The target is a DUF465 domain-containing protein: MICDHRRDLYQWALCVDQIEQEDIRQRLADLRVEHRDLDEAIARLAEGVFVDQLQLSRLKKRKLLIKDMIARLESRLIPDLNA

The starting binder is a nanobody (VHH) of 120 residues: EVQLVESGGGVVQPGGSLRLSCAASGFTISDYYMWWYRQAAGIERELIAAIGIFGGIDYVDSVKGRFTISRDNSENTMYLQMNSLRAEDTGLYYCATDDGYDFNDDDDYWGQGTLVTVSS

Predicted structure:
Amino acid sequence: MICDHRRDLYQWALCVDQIEQEDIRQRLADLRVEHRDLDEAIARLAEGVFVDQLQLSRLKKRKLLIKDMIARLESRLIPDLNA
Amino acid sequence: EVQLVESGGGVVQPGGSLRLSCAASGFTISDYYMWWYRQAAGIERELIAAIGIFGGIDYVDSVKGRFTISRDNSENTMYLQMNSLRAEDTGLYYCATDDGYDFNDDDDYWGQGTLVTVSS
């Protein structure tokens, strides 16, 4: 099952509520990599001589989207240590 | 009708604290992404803090550890707690939201701003 988060967060949330625990862990791993990569890109763009605040704002909003998706998936995750 | 009204700005000494409020009407804040921006004189408006629908929170590096975003759904109000304020935090602070379904950079709704002045 492929849950596309690029255009509609609410539709994505409905989709991921139906996936299994192992799939949740894989999606979390992928999102954490994406968040890290985006965080680094934002930091580099903010250090430039010609800083475009509109571009930075768009990227920061995307970074928050990813962080909010991580929060949703973490809320569905059952920790192995508590099993 | 959708409205956002910022308040809580003022004059404060370096190292001081302020709590900004963003009172919303015409929509339920827990259903939307909410943003804080600031604008210093001569500089473009900068996104500094954000809170998501599912509890994601993020800040720019320059305010991390000093500013805390939150919301009170029962009062339909978002807050920005600003601690350890510095002169460079001086500016007009705006809250904003989008329409809740996409992340286009078109501004959905904005308040008129609240002025924060950090001076000795």
């Amino acid at each position: 099952m492929i849950c596309d988060h690029r255009r509609d967060l609410y539709q994505w949330a409905l989709c991921v509520d139906q996936i299994e625990q192992e799939d949740i862990r894989q999606r979390l791993a992928d999102l954490r990599v994406e968040h890290r990569d985006l965080d680094e890109a934002i930091a580099r763009l903010a250090e430039g001589v010609f800083v475009d605040q509109l571009q930075l704002s768009r990227l920061k909003k995307r970074k928050l989207l990813i962080k909010d998706m991580i929060a949703r998936l973490e809320s569905r995750l059952i920790p192995d240590l508590n099993a | 009708e959708v409205q956002l009204v910022e308040s809580g700005g003022g004059v404060v000494q370096p190292g001081g604290s302020l709590r900004l409020s963003c009172a919303a009407s015409g929509f339920t804040i827990s259903d939307y992404y909410m943003w804080w921006y600031r604008q210093a004189a001569g500089i473009e408006r900068e996104l500094i803090a954000a809170i998501g629908i599912f509890g994601g929170i993020d800040y720019v590096d320059s305010v991390k550890g000093r500013f805390t975003i939150s919301r009170d759904n029962s009062e339909n109000t978002m807050y920005l707690q600003m601690n350890s304020l510095r002169a460079e935090d001086t500016g007009l602070y705006y809250c904003a939201t989008d329409d809740g379904y996409d992340f286009n950079d078109d501004d959905d709704y904005w308040g008129q701003g609240t002025l924060v002045t950090v001076s000795s």

The site is a mostly helical stretch of the target, from V51 to S75. It is rich in basic residues, including K60, K61, K63 and K67, alongside the hydrophobic L64 and L65 and the acidic D68. The binder meets it with all three CDR loops and part of its framework. Numbering is sequential along each chain and follows no antibody scheme. All structures here are modeled, and every verdict on binding is a prediction drawn from those models, with nothing measured. Each mutant is built on and compared with the parent sequence, meaning the best design so far.

The first mutant combines D58K and D105I. Its predicted affinity falls far below that of the parent sequence, which stays in place. In the parent, binder D58 forms salt bridges with target K63 and K67, and binder D105 forms one with target R58. The mutant cannot be placed reliably on the target. Removing both acids and putting a lysine opposite lysines plausibly spoils the charge match, though the two effects cannot be separated.

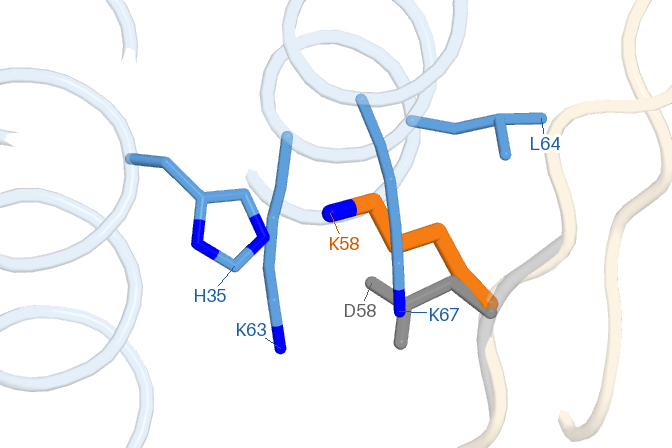
D58K laid onto the parent's pose, with the old side chain gray, the new one orange, and target H35, K63, L64 and K67 blue. Here and below, any dashes link polar atoms that lie close in one sampled model; the description keeps to bonds found in a majority of the models.

Calculations indicate that F54Y is about neutral toward complex formation, so it is not kept. In CDR2, either ring rests against target A13, D68 and R72, and the backbone hydrogen bond to D68 persists. Tyrosine gives up target L9 but otherwise appears to do the same job.

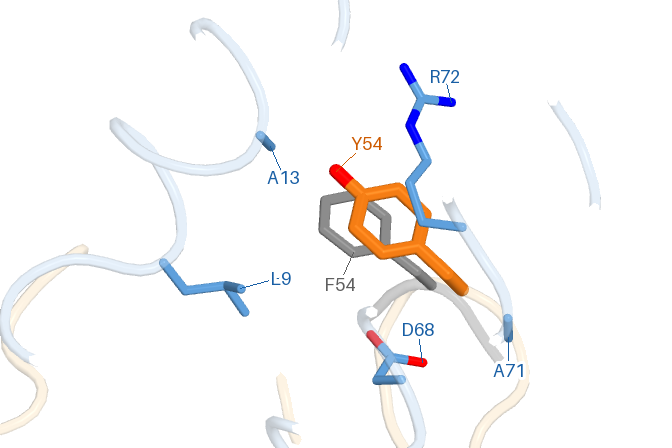
F54Y among target L9, A13, D68, A71 and R72.

The binder is next changed by G56A. Predicted binding is enhanced, and this mutant becomes the parent sequence. Glycine at this CDR2 position offers only a backbone hydrogen bond to target D68. Alanine keeps that bond and lays its methyl group against target K67 and D68, probably filling a small gap beside the helix.

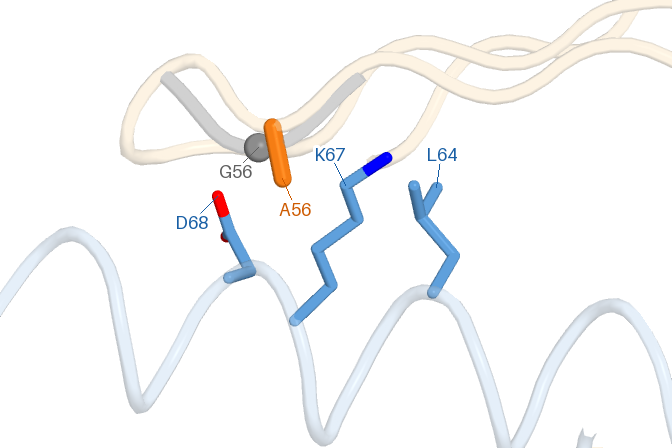
G56A beside target L64, K67 and D68.

G52A with D58I is predicted to make a far looser binder, and both are discarded. The model finds no trustworthy bound arrangement. In the parent, binder G52 just grazes target L64 and D68, where a methyl group might crowd the loop, and isoleucine cannot replace the salt bridges from binder D58 to target K63 and K67. Either edit could be responsible.

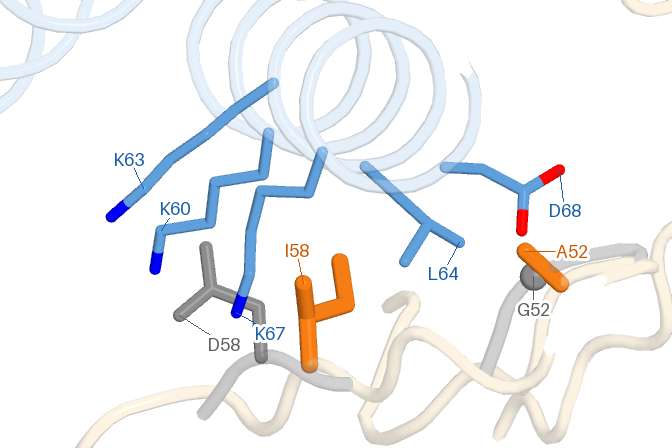
G52A and D58I with target K60, K63, L64, K67 and D68.

The computed affinity with N104Q roughly equals that of the parent sequence, which is retained. This CDR3 asparagine only brushes target K61, and the longer glutamine finds no lasting partner. Exchanging amides at the fringe of the interface seems to matter little.

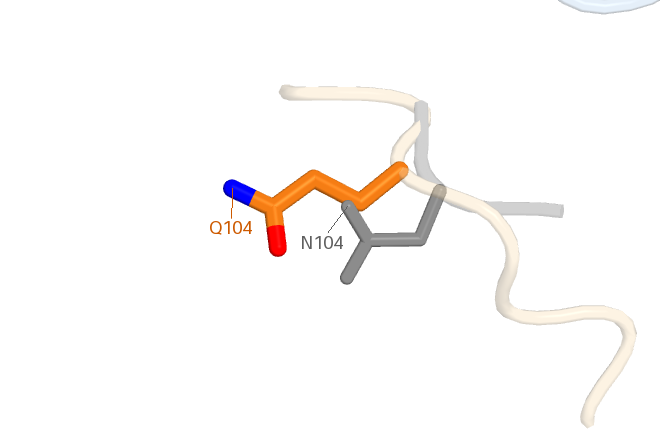
N104Q, with the old binder laid onto the new pose and no target residue near enough to draw.

Calculations indicate that I53P together with A56V disfavors complex formation, so neither is carried forward. Valine adds contact with target L64, but binder positions 53, 55 and 56 all lose their backbone hydrogen bonds to target D68, and binder A50 parts from target L64. Proline has no amide hydrogen to donate, and branched valine restricts the backbone, so either could distort the turn around this acid.

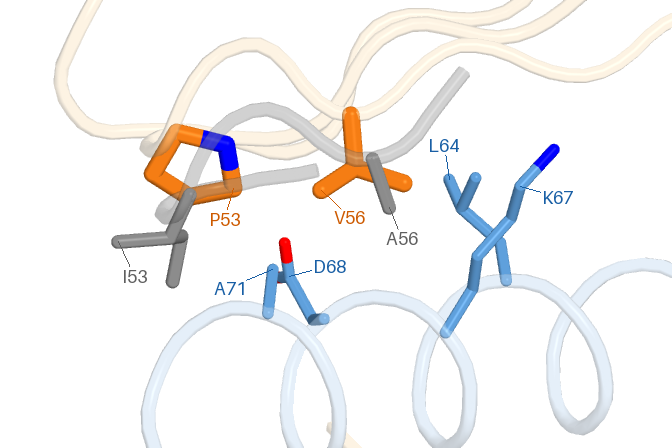
I53P and A56V near target L64, K67, D68 and A71.

Now CDR3 is changed by F103L and D107N. The modeled result is stronger binding, and both edits enter the parent sequence. Phenylalanine lies against target K61 and L65, whereas leucine meets target R62. At binder position 107, a salt bridge to target K61 becomes a hydrogen bond, while binder Y37 switches its hydrogen bond from target K61 to S57. The loop may settle more comfortably, but these contacts do not clearly explain the gain or assign it to either edit.

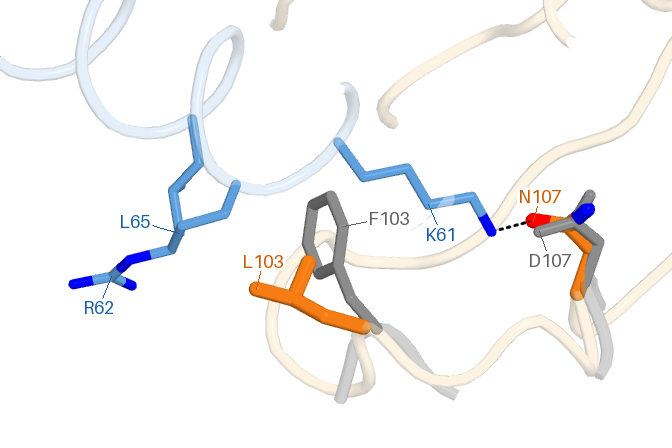
F103L and D107N alongside target K61, R62 and L65.

D105S is expected to leave the binder neither tighter nor looser, and it is set aside. In this parent, binder D105 touches target L54 and hydrogen bonds to target S57. Serine only skims target K61, while binder L103 picks up target L65. The changes may offset each other, or the aspartate may contribute little.

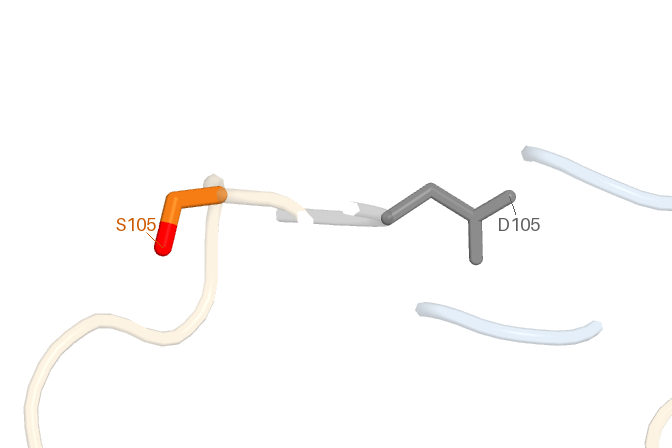
D105S, with the old binder laid onto the new pose and no target residue within drawing range.

The predicted affinity conferred by F54Y and G55K exceeds that of the parent sequence, and both are adopted. The ring at binder position 54 shifts from target D68 and R72 to A71 and R72, and its new hydroxyl bonds to target S75. Binder K55 simply keeps the backbone bond that glycine makes to target D68. Elsewhere, binder A56 and D58 close onto target L64, and binder L47 onto target K61, suggesting a snugger overall fit. F54Y alone is neutral on the starting sequence, so the gain may depend on the lysine, the pairing or the changed background.

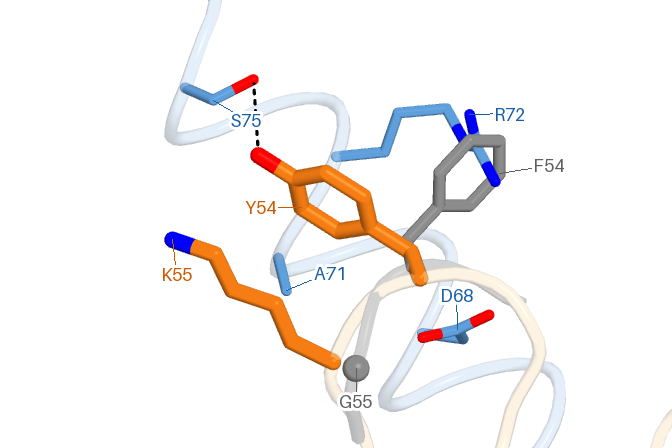
F54Y and G55K facing target D68, A71, R72 and S75.

Calculations indicate that Y54N strongly disfavors complex formation, so tyrosine stays. Asparagine adds a hydrogen bond to target D68 and still touches R72, but no longer reaches A71 or S75. Binder L47 also loses target K61, and binder A56 and D58 lose target L64. This single edit suggests that a broad ring helps seat the interface in a way that an extra polar bond cannot replace.

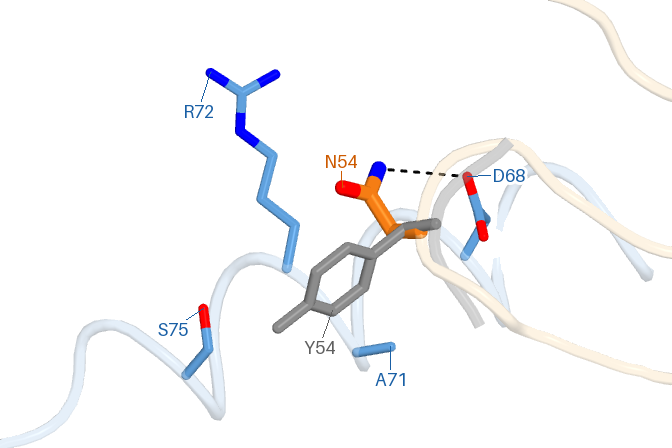
Y54N with target D68, A71, R72 and S75.

The next mutant carries W35Y and Y54F. No net effect on binding is predicted, and the parent sequence stands. In CDR1, the smaller ring keeps target K61 but lets go of L64. Binder F54 cannot hydrogen bond to target S75, yet it lies against A71, R72 and S75. Unless the edits compensate for each other, the ring at position 54 matters more than its hydroxyl.

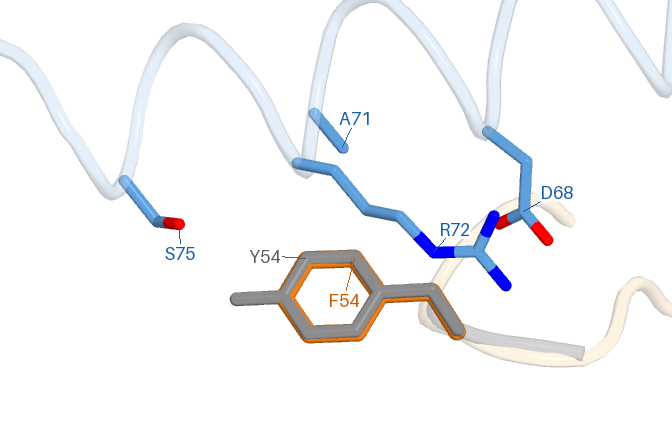
Y54F next to target D68, A71, R72 and S75.

G52E is predicted to make a much looser binder and is dropped. No dependable pose emerges, so the explanation rests on the parent, where binder G52 sits at the edge of contact with target L64 and D68. Glutamate would probably bring both bulk and a repelling charge close to the acid that CDR2 holds.

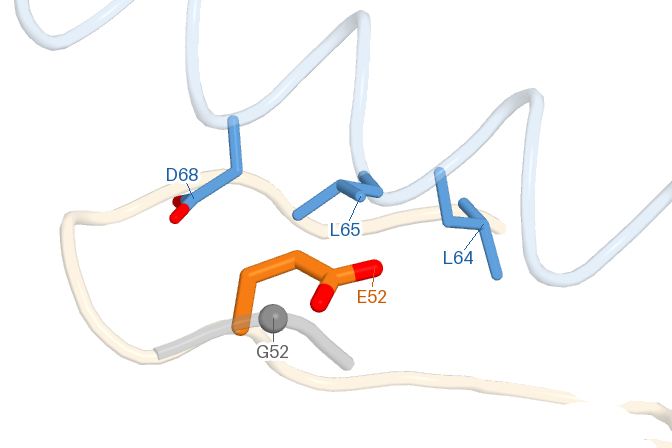
G52E near target L64, L65 and D68.

With A56S and N104S, computed affinity trails that of the parent sequence, and neither edit is kept. Binder S56 adds hydrogen bonds to target K67 and D68, and the backbone of binder S104 bonds to target K61, where asparagine only grazes R58. However, binder positions 56, 54 and 47 lose their packing against target L64, A71 and K61, respectively. Polar groups must shed water to pair up, so the new bonds may not repay the lost packing.

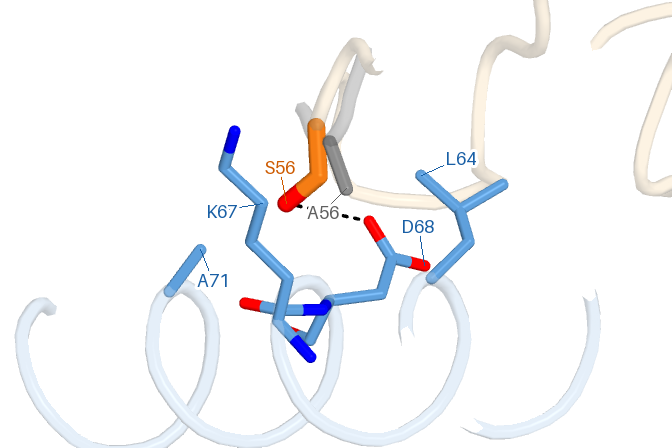
A56S among target L64, K67, D68 and A71.

Calculations indicate that Y33R with I57F heavily disfavors complex formation, leaving the parent sequence unchanged. Arginine in CDR1 still lies along target L64 and L65, but it does not reproduce the tyrosine's hydrogen bond to target D68, despite its complementary charge. Binder F57 keeps the backbone bond to target K67, while packing by other binder residues on target K61 and L64 thins. Arginine may suit this basic surface poorly, although the larger side chain at 57 could also contribute.

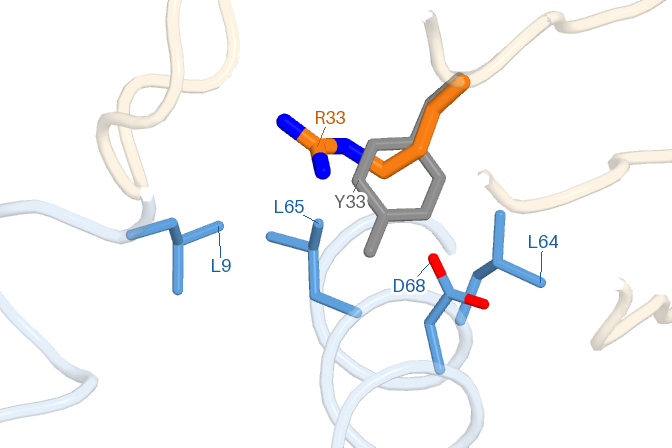
Y33R with target L9, L64, L65 and D68, the old binder laid onto the new pose.

The binder is then changed by D106T and N107S. Modeled binding stays about level, so the pair is not adopted. Binder D106 has no stable partner, and threonine comes only into light contact with target L54 and K61. Serine preserves the asparagine's hydrogen bond to target K61, which may explain the tolerance, even though binder Y37 loses its bond to target S57.

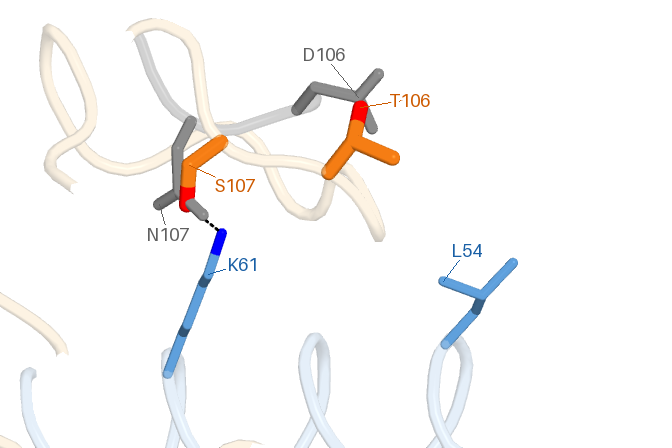
D106T and N107S beside target L54 and K61.

D98G with D105F is expected to give a looser binder than the parent sequence, and it is not kept. Glycine removes the salt bridge from binder D98 to target K61. Binder F105 makes fuller contact than the aspartate, settling against target K61 and R62, and binder D106 gains a salt bridge to target R58. These additions seem not to offset the lost charge pair or the flexibility that glycine brings, though neither edit is tested alone.

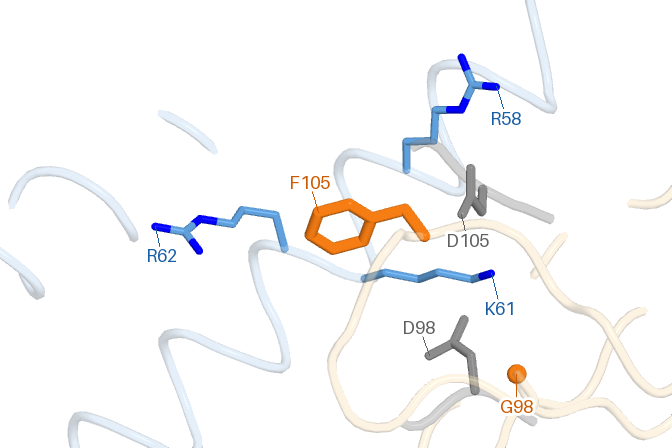
D98G and D105F with target R58, K61 and R62, the old binder laid onto the new pose.

The best design of the series carries F54Y, G55K, G56A, F103L and D107N, and it is predicted to bind far better than the start.

Its sequence is: EVQLVESGGGVVQPGGSLRLSCAASGFTISDYYMWWYRQAAGIERELIAAIGIYKAIDYVDSVKGRFTISRDNSENTMYLQMNSLRAEDTGLYYCATDDGYDLNDDNDYWGQGTLVTVSS

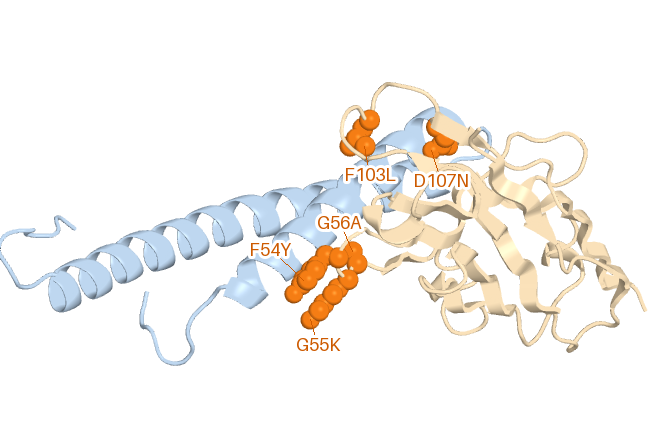
The whole final complex, with the target pale blue, the binder pale orange and the side chains that differ from the start as orange spheres.

For this target, the predictions favor a binder whose CDR2 backbone, from position 53 to 56, hydrogen bonds to target D68, supported by binder Y33. They favor glycine at 52, a small nonpolar alanine at 56, and an aromatic ring at 54 against target A71 and R72, accompanied in the best design by lysine at 55. Binder Y33, W35, A50 and L103 cover the hydrophobic patch at target L64 and L65, while framework L47 lies along target S57, K60 and K61.

Around that patch, the favored designs answer the target's lysines with acidic or polar groups: binder D58 for target K63 and K67, and binder D98 plus a small hydrogen-bonding residue at 107 for target K61. Binder positions 104 to 106 appear to accept modest polar substitutions. The clearest things to avoid are glutamate at 52 and asparagine in place of the ring at 54. Paired edits also argue, less directly, against removing the acids at 58 or 98, and against proline at 53, arginine at 33, or valine or serine at 56. Extra hydrogen bonds gained at the expense of packing are not predicted to help.